# Designing a minibinder against a LytTR family transcriptional regulator

The target is a LytTR family transcriptional regulator from *Capnocytophaga*, possibly one domain of it.

Target sequence: MGACKEQWAAFVWAYAQNYHAQQQGFERLSIRTAEGIELIPLASILYLQSDKGYTTFCLESRETILISKVLKVYEALLPASQFIRCHQSYLVNARYVRKYYKEGILELTTGEHIPVAERRRELVQQWLMKSE

Starting minibinder sequence: SRPPFKSAEEALAAAFEFIPELLAANPGITPEELARAVQREYPEAKEYFLRQFAGDGDWEDEDDD

Predicted starting complex, target first:
Amino acid sequence: MGACKEQWAAFVWAYAQNYHAQQQGFERLSIRTAEGIELIPLASILYLQSDKGYTTFCLESRETILISKVLKVYEALLPASQFIRCHQSYLVNARYVRKYYKEGILELTTGEHIPVAERRRELVQQWLMKSE
Amino acid sequence: SRPPFKSAEEALAAAFEFIPELLAANPGITPEELARAVQREYPEAKEYFLRQFAGDGDWEDEDDD
Repeated sequence: MGACKEQWAAFVWAYAQNYHAQQQGFERLSIRTAEGIELIPLASILYLQSDKGYTTFCLESRETILISKVLKVYEALLPASQFIRCHQSYLVNARYVRKYYKEGILELTTGEHIPVAERRRELVQQWLMKSE
Repeated sequence: SRPPFKSAEEALAAAFEFIPELLAANPGITPEELARAVQREYPEAKEYFLRQFAGDGDWEDEDDD
């Protein structure tokens, strides 16, 4: 329960730092890790995947970064104009979406297939159509 | 002045817009001071965060595949 107060303050501060960086034209996400601060260019992120309170950043380089925070944190920190929450377990960088199949599958330019939750299919389709 | 919010999610969105104003007005603000000011102005935002972000979030929209 004391960790909840720390989590709120850390979240508010992370939002402020990422907002400031984006206003200066730095298109990157700052993440504190056990070893320091990791700076992840937004363009390098293919998608994020949730697993039981952990989030995996899946990068274009095929590198992965595992962080012990829920996916909803990063959904709030990343620009909604570029990342779409298509599924409980996935937040996808729209830059890398190549094709949307009507049965609820996003195909990325790198070949990954990402599921789209049934109730999100129309929203995702509309979101992708306006990205022009 | 704090307008009534239709939902806790709406309160969180308003808090996100408030943070840049606080930073601009208070260049020396600490993380704890910022968090406290946001909580004071938008208590519903902190409540929503604690329910959705810090514990088992209530993601009830459509995530049962």

All structures and binding effects described here are computed predictions; none has been measured.

## Trial 1: E17A/I19M/A35E

Problem: Two substitutions fall on binder helix 1 and one, A35E, on helix 2. Do they improve on the starting design together?

Solution: Predicted affinity is higher, so the trio becomes the current lead. Binder Ala35 packs against target Ala9 and bonds to Trp8 through its backbone; Glu35 loses that bond but packs on Trp8, Ala9 and Val12. Met19 keeps only Tyr15 of Ile19's three contacts, and residue 17 touches nothing steadily. Glutamate's greater length probably helps it cover more of the target, but the pose also shifts and no single substitution can take the credit.

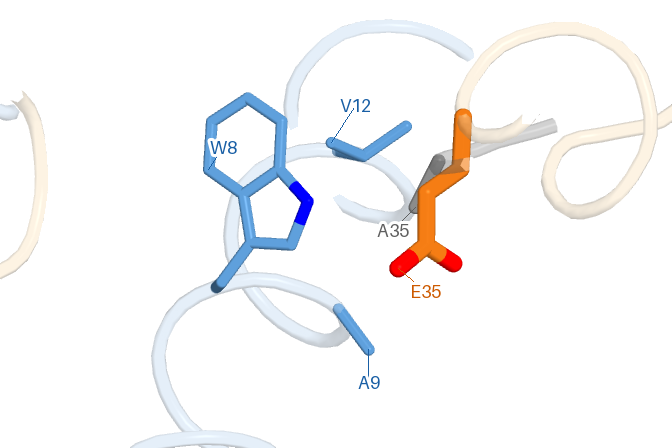
Close-up of A35E with target residues Trp8, Ala9 and Val12; the old side chain is gray, the new one orange and the target's residues blue. Dashes in these pictures mark polar contacts in a single prediction; the text counts only contacts that most of the models share.

## Trial 2: P20D

Problem: Position 20 is on binder helix 1. What happens when its proline becomes aspartate, with nothing else altered?

Solution: The variant ranks higher and replaces the current lead. Pro20 only packs on target Tyr15, whereas Asp20 packs there and hydrogen-bonds to it as well. Aspartate offers a polar group that proline's side chain lacks, which likely suits the tyrosine's hydroxyl. The pose shifts again, and binder Phe16 now also reaches Tyr15.

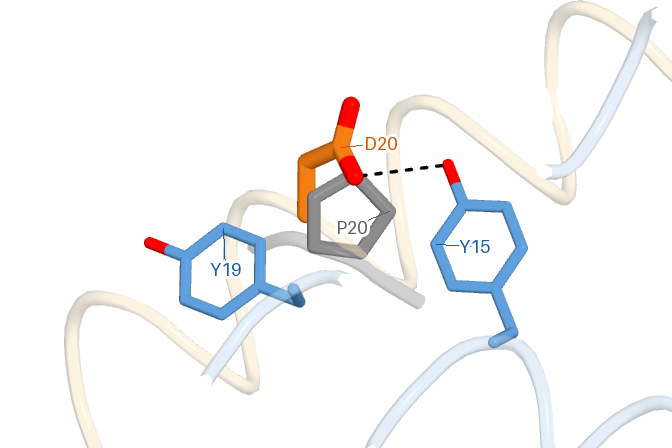
Close-up of P20D with target residues Tyr15 and Tyr19.

## Trial 3: A24W/F53Y/A54H

Problem: Here helix 1 receives a tryptophan, and helix 3 a tyrosine and a histidine. Does the added aromatic and polar surface pay?

Solution: By the score the result is level, and the current lead stays. Trp24 makes no more than Ala24's slight contact with target Tyr19, and Tyr53 packs on Lys72 and Val73 just as Phe53 does. His54 gains a hydrogen bond to Gln7, and binder Asp58 a salt bridge with Arg85. Why these additions bring no predicted gain is not clear from the contacts.

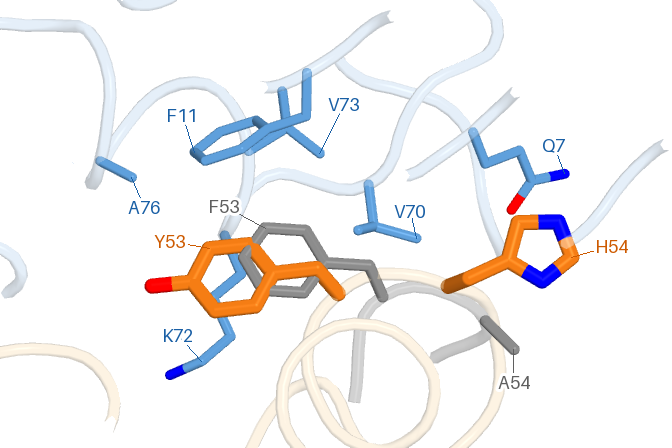
Close-up of F53Y and A54H with target residues Gln7, Phe11, Val70, Lys72, Val73 and Ala76.

## Trial 4: F16M/F53T/D64A

Problem: Two aromatic residues, on helices 1 and 3, and an acidic one in the C-terminal loop all give way to smaller or more flexible side chains. Can the interface absorb this?

Solution: It can, with predicted affinity essentially unchanged; the current lead is kept. Met16 trades Phe16's packing on target Phe11 for Ala76 while holding Tyr15. Thr53 moves from Lys72 and Val73 to Val70, and Ala64 loses Asp64's hydrogen bond to His87. Binder Glu9 meanwhile gains a salt bridge with Lys72, so losses and gains may roughly cancel.

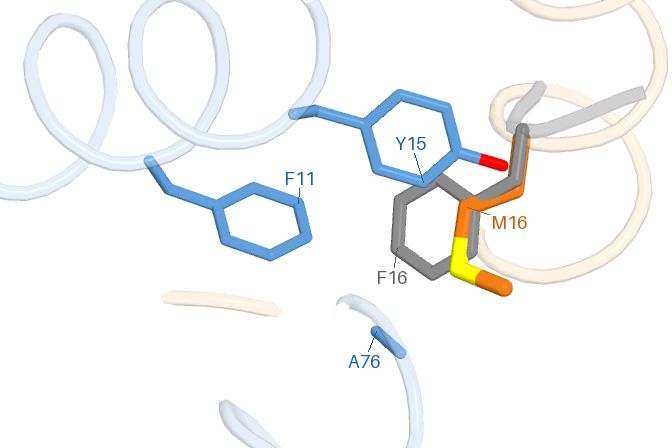
Close-up of F16M with target residues Phe11, Tyr15 and Ala76.

## Trial 5: E9F/L34E/Q52Y

Problem: These substitutions put one new side chain on each binder helix. How does the trio compare?

Solution: It is inferior by the score, and the current lead remains. Residue 9 has no steady contact before or after, and Glu34 still packs on target Val12 as Leu34 does. At position 52, glutamine's hydrogen bond to Lys72 gives way to one made by tyrosine's backbone. Losing a polar side chain beside that lysine may contribute, though the trial cannot separate the three.

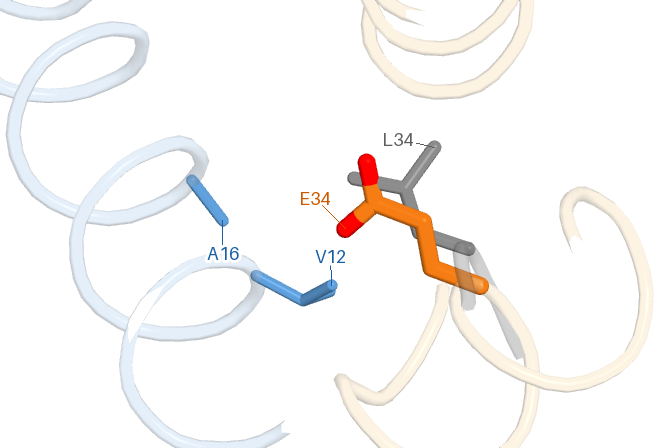
Close-up of L34E with target residues Val12 and Ala16.

## Trial 6: F16W/D20L/L23F

Problem: Three helix 1 positions become large and hydrophobic at once. Is a greasier helix a better one?

Solution: The combination is computed to be strongly unfavorable, and the model finds no trustworthy placement for it. The current lead is retained. There, Phe16 packs on target Phe11 and Tyr15, Asp20 hydrogen-bonds to Tyr15, and Leu23 packs on Tyr15, Ala16 and Tyr19. Leucine cannot replace aspartate's hydrogen bond, a plausible part of the loss, but the shares of the three are unknown.

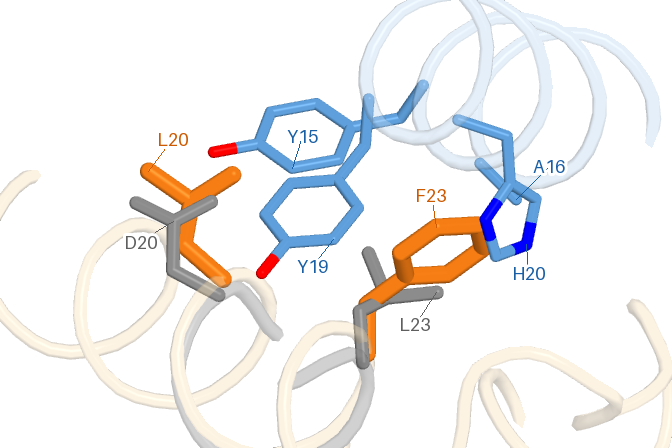
Close-up of L23F and D20L, laid onto the earlier design's pose, with target residues Tyr15, Ala16, Tyr19 and His20.

## Trial 7: P31K/F49V

Problem: Proline 31, on helix 2, becomes lysine, while phenylalanine 49, on helix 3, becomes valine. Does the interface hold?

Solution: A large predicted loss follows, again without a reliable pose, so the current lead stands. In that lead, Pro31 packs on target Trp13, and Phe49 on Gln7, Trp8 and Phe11. Valine is much smaller than phenylalanine and probably covers this aromatic patch poorly, yet the pairing leaves the blame undivided.

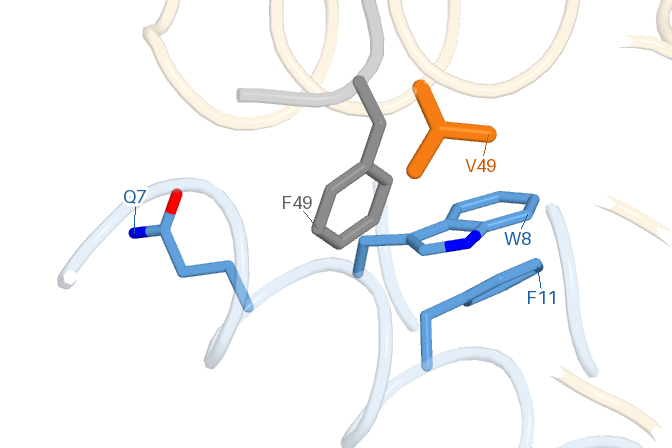
Close-up of F49V with target residues Gln7, Trp8 and Phe11.

## Trial 8: Q39S

Problem: What does a shorter polar side chain do at position 39 of helix 2, when it is the only substitution?

Solution: The variant ranks far lower, and the current lead is unchanged. Gln39 has only a slight contact with target Trp8, and the model no longer places the serine version with confidence. So little contact is at stake that the size of the drop goes unexplained.

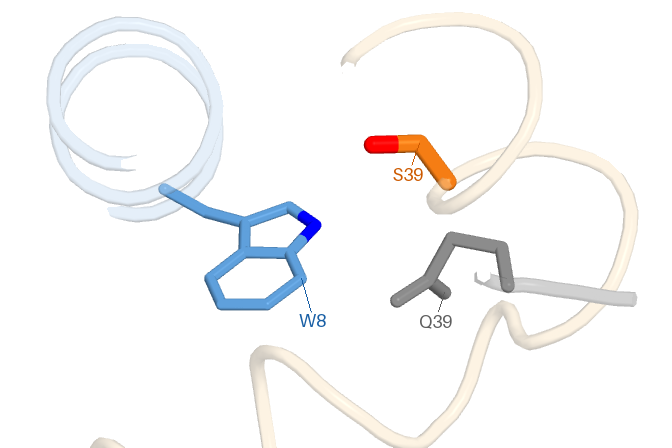
Close-up of Q39S, laid onto the earlier design's pose, with target residue Trp8.

## Trial 9: L34M

Problem: Leucine and methionine are both hydrophobic and similar in size. Are they interchangeable at position 34 of helix 2?

Solution: Not in this prediction: L34M is far inferior by the score, and the current lead continues. Leu34 packs on target Val12, but no dependable pose emerges with Met34. Nothing in the contacts accounts for so steep a fall from so mild a substitution.

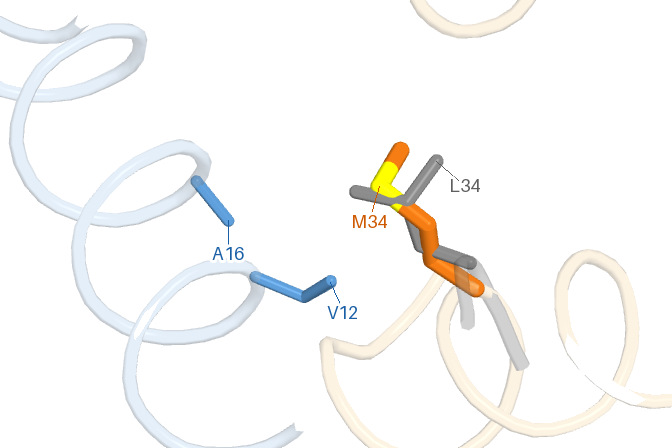
Close-up of L34M, laid onto the earlier design's pose, with target residues Val12 and Ala16.

## Trial 10: K46M/F53V

Problem: Two helix 3 positions change, one losing its charge and the other its aromatic ring. What is the combined effect?

Solution: Predicted affinity is higher, and the pair is carried forward as the current lead. Met46 packs on target Lys5 and Trp8, as Lys46 does. Val53 exchanges Lys72 and Val73 for Val70. Nearby, binder Asp56 begins to pack on Val70 and Lys72 and hydrogen-bonds to Lys72's backbone. An acidic residue suits a lysine, so this may be part of the gain, which belongs to the pair.

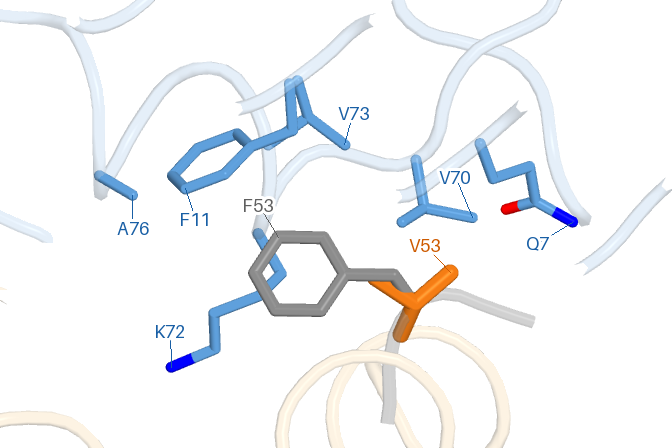
Close-up of F53V with target residues Gln7, Phe11, Val70, Lys72, Val73 and Ala76.

## Trial 11: E62Q

Problem: Does the negative charge at position 62, in the C-terminal loop, matter?

Solution: Removing it makes no real difference to the ranking, and the current lead stays. Glu62 has no steady contact, and Gln62 only grazes target Arg119. A side chain this loosely engaged probably has little influence either way.

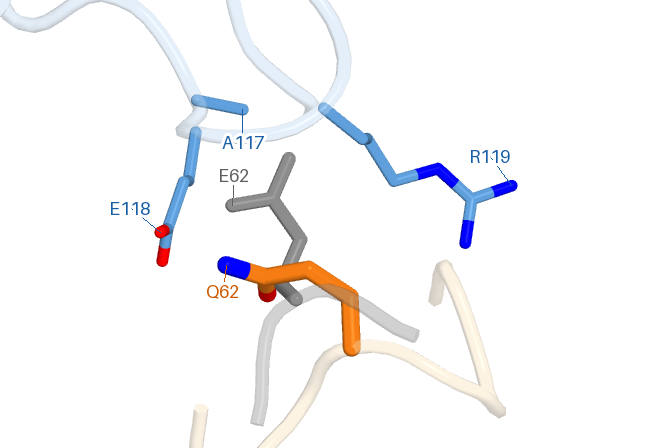
Close-up of E62Q with target residues Ala117, Glu118 and Arg119.

## Trial 12: L34Q

Problem: Position 34 returns, this time with a polar, uncharged glutamine on its own. Is it tolerated?

Solution: Yes, it scores on a par with the current lead, which is kept. Both Leu34 and Gln34 pack on target Val12, and that preserved contact may explain the tolerance. It does not explain why methionine fares so badly here.

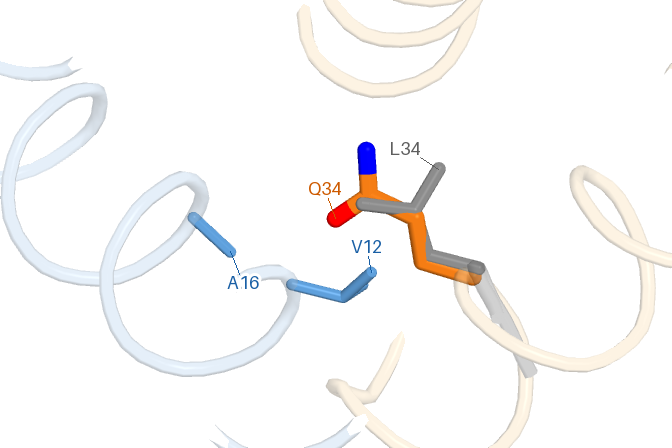
Close-up of L34Q with target residues Val12 and Ala16.

## Trial 13: F16W/M46R/Q52R

Problem: Helix 1 gains a larger aromatic residue and helix 3 two arginines. Does the extra reach help?

Solution: The trio is computed to be unfavorable, and the current lead holds. Trp16 in fact touches more of the target than Phe16, adding Trp8 and Ala76 to Phe11 and Tyr15. Arg46 keeps Trp8 but leaves Lys5, and Asp56 loses its hydrogen bond to Lys72's backbone. Arg52 sets a positive charge near Lys72, and that repulsion is a likely contributor.

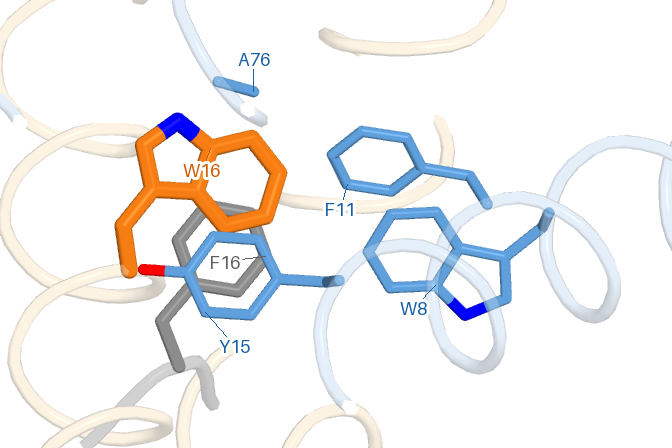
Close-up of F16W with target residues Trp8, Phe11, Tyr15 and Ala76.

## Trial 14: D58N

Problem: Asparagine nearly matches aspartate in size but carries no charge. Does loop position 58 register the difference?

Solution: Hardly at all: the score is flat and the current lead remains. Either residue makes only a passing contact with target Gln88, which fits the indifference.

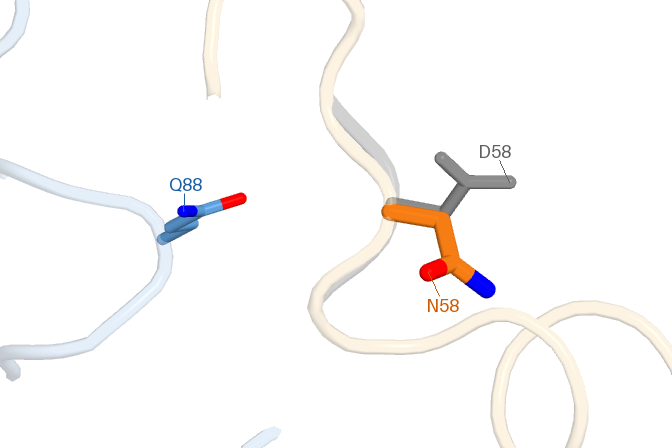
Close-up of D58N with target residue Gln88.

## Trial 15: F16M/M46K

Problem: Methionine enters at position 16 of helix 1, and lysine goes back in at position 46 of helix 3. Is anything won or lost?

Solution: Neither, as the pair comes out even and the current lead is untouched. Met16 packs on target Phe11, Tyr15 and Ala76, one residue more than Phe16. Lys46 gives up Lys5 and keeps Trp8. Methionine is hydrophobic like phenylalanine, which may be why it serves here.

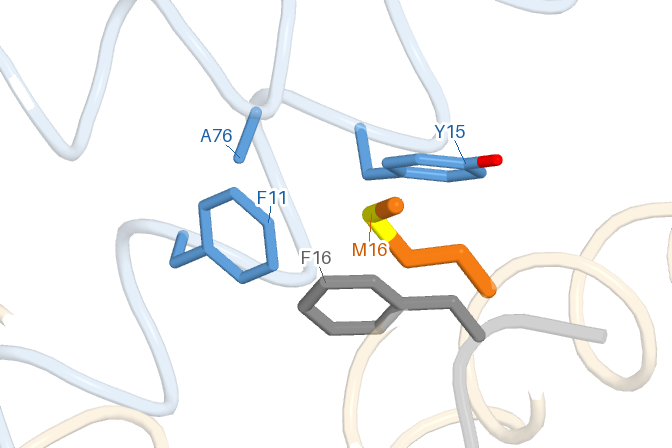
Close-up of F16M with target residues Phe11, Tyr15 and Ala76.

## Trial 16: F16K/A37L/Q39S

Problem: Lysine replaces phenylalanine on helix 1, while helix 2 takes a leucine and a serine. Can a charged residue work at position 16?

Solution: In this company it can: the trio is superior by the score and becomes the current lead. Lys16 still packs on target Phe11 and Tyr15, and its side chain adds a hydrogen bond to Ala76's backbone. Its long chain with a polar end plausibly allows both. Ser39 hydrogen-bonds to Trp8, although Q39S alone fared badly earlier, and Leu37 touches nothing steadily. The credit stays shared.

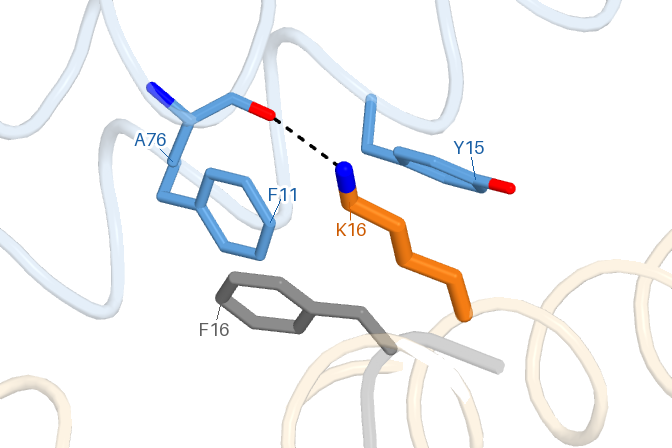
Close-up of F16K with target residues Phe11, Tyr15 and Ala76.

## Trial 17: M19G/M46K/W59F

Problem: One substitution on helix 1, one on helix 3 and one in the C-terminal loop all alter sizeable side chains. How much does the interface depend on them?

Solution: The predicted loss is large, and the current lead is not replaced. Met19 packs on target Phe11, Val12 and Tyr15; Gly19 touches none of them, having no side chain to do so, and this probably hurts. Phe59 keeps Trp59's packing on Arg85, His87, Gln88, Ala117 and Arg120 but loses the backbone hydrogen bond to Gln88. Lys46 still packs on Trp8. The individual costs are not separated.

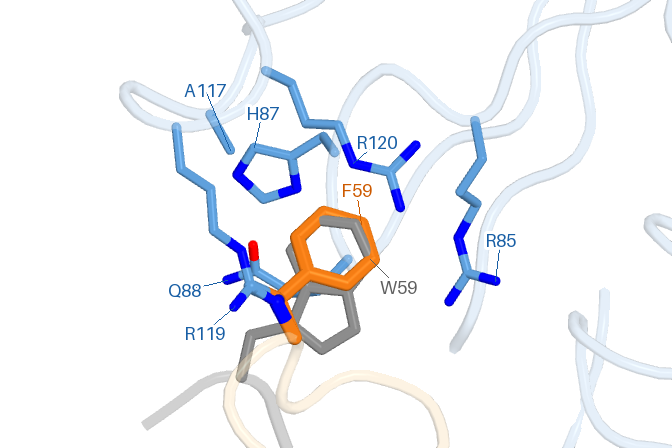
Close-up of W59F with target residues Arg85, His87, Gln88, Ala117, Arg119 and Arg120.

## The overall best design

The design from trial 16 finishes as the best, ranked far above the starting one.

Final minibinder sequence: SRPPFKSAEEALAAAKAFMDELLAANPGITPEELERLVSREYPEAMEYFLRQVAGDGDWEDEDDD

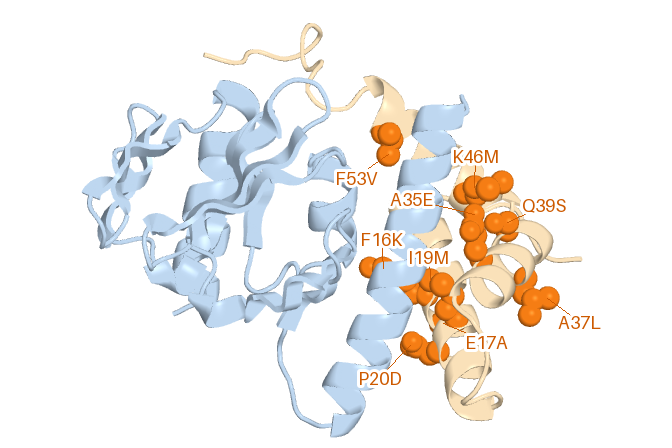
The whole final complex, with the target in pale blue, the binder in pale orange and the side chains that differ from the start as orange spheres.

## What this target wants from a binder

The predictions favor a helix 1 that covers target Phe11 and Tyr15. Position 20 has the clearest lesson: aspartate, tested alone, beats proline and hydrogen-bonds to Tyr15. Position 16 accepts methionine and, in company, lysine; tryptophan appears only in losing combinations. Position 19 seems to need a real side chain, and Leu23 is best left alone.

On helix 2, Pro31 meets Trp13, and Glu35 spans Trp8, Ala9 and Val12. Position 34 tolerates glutamine but not methionine, for no visible reason, and serine at 39 depends on its surroundings.

On helix 3, a large aromatic at 49 appears to suit Trp8 and Phe11. Position 46 takes methionine or lysine, and 53 takes several side chains, with valine in the best design. Near Lys72, the predictions favor glutamine at 52 and an acidic residue at 56, and advise against added positive charge. In the loop, Trp59 is worth keeping, while 58 and 62 matter little.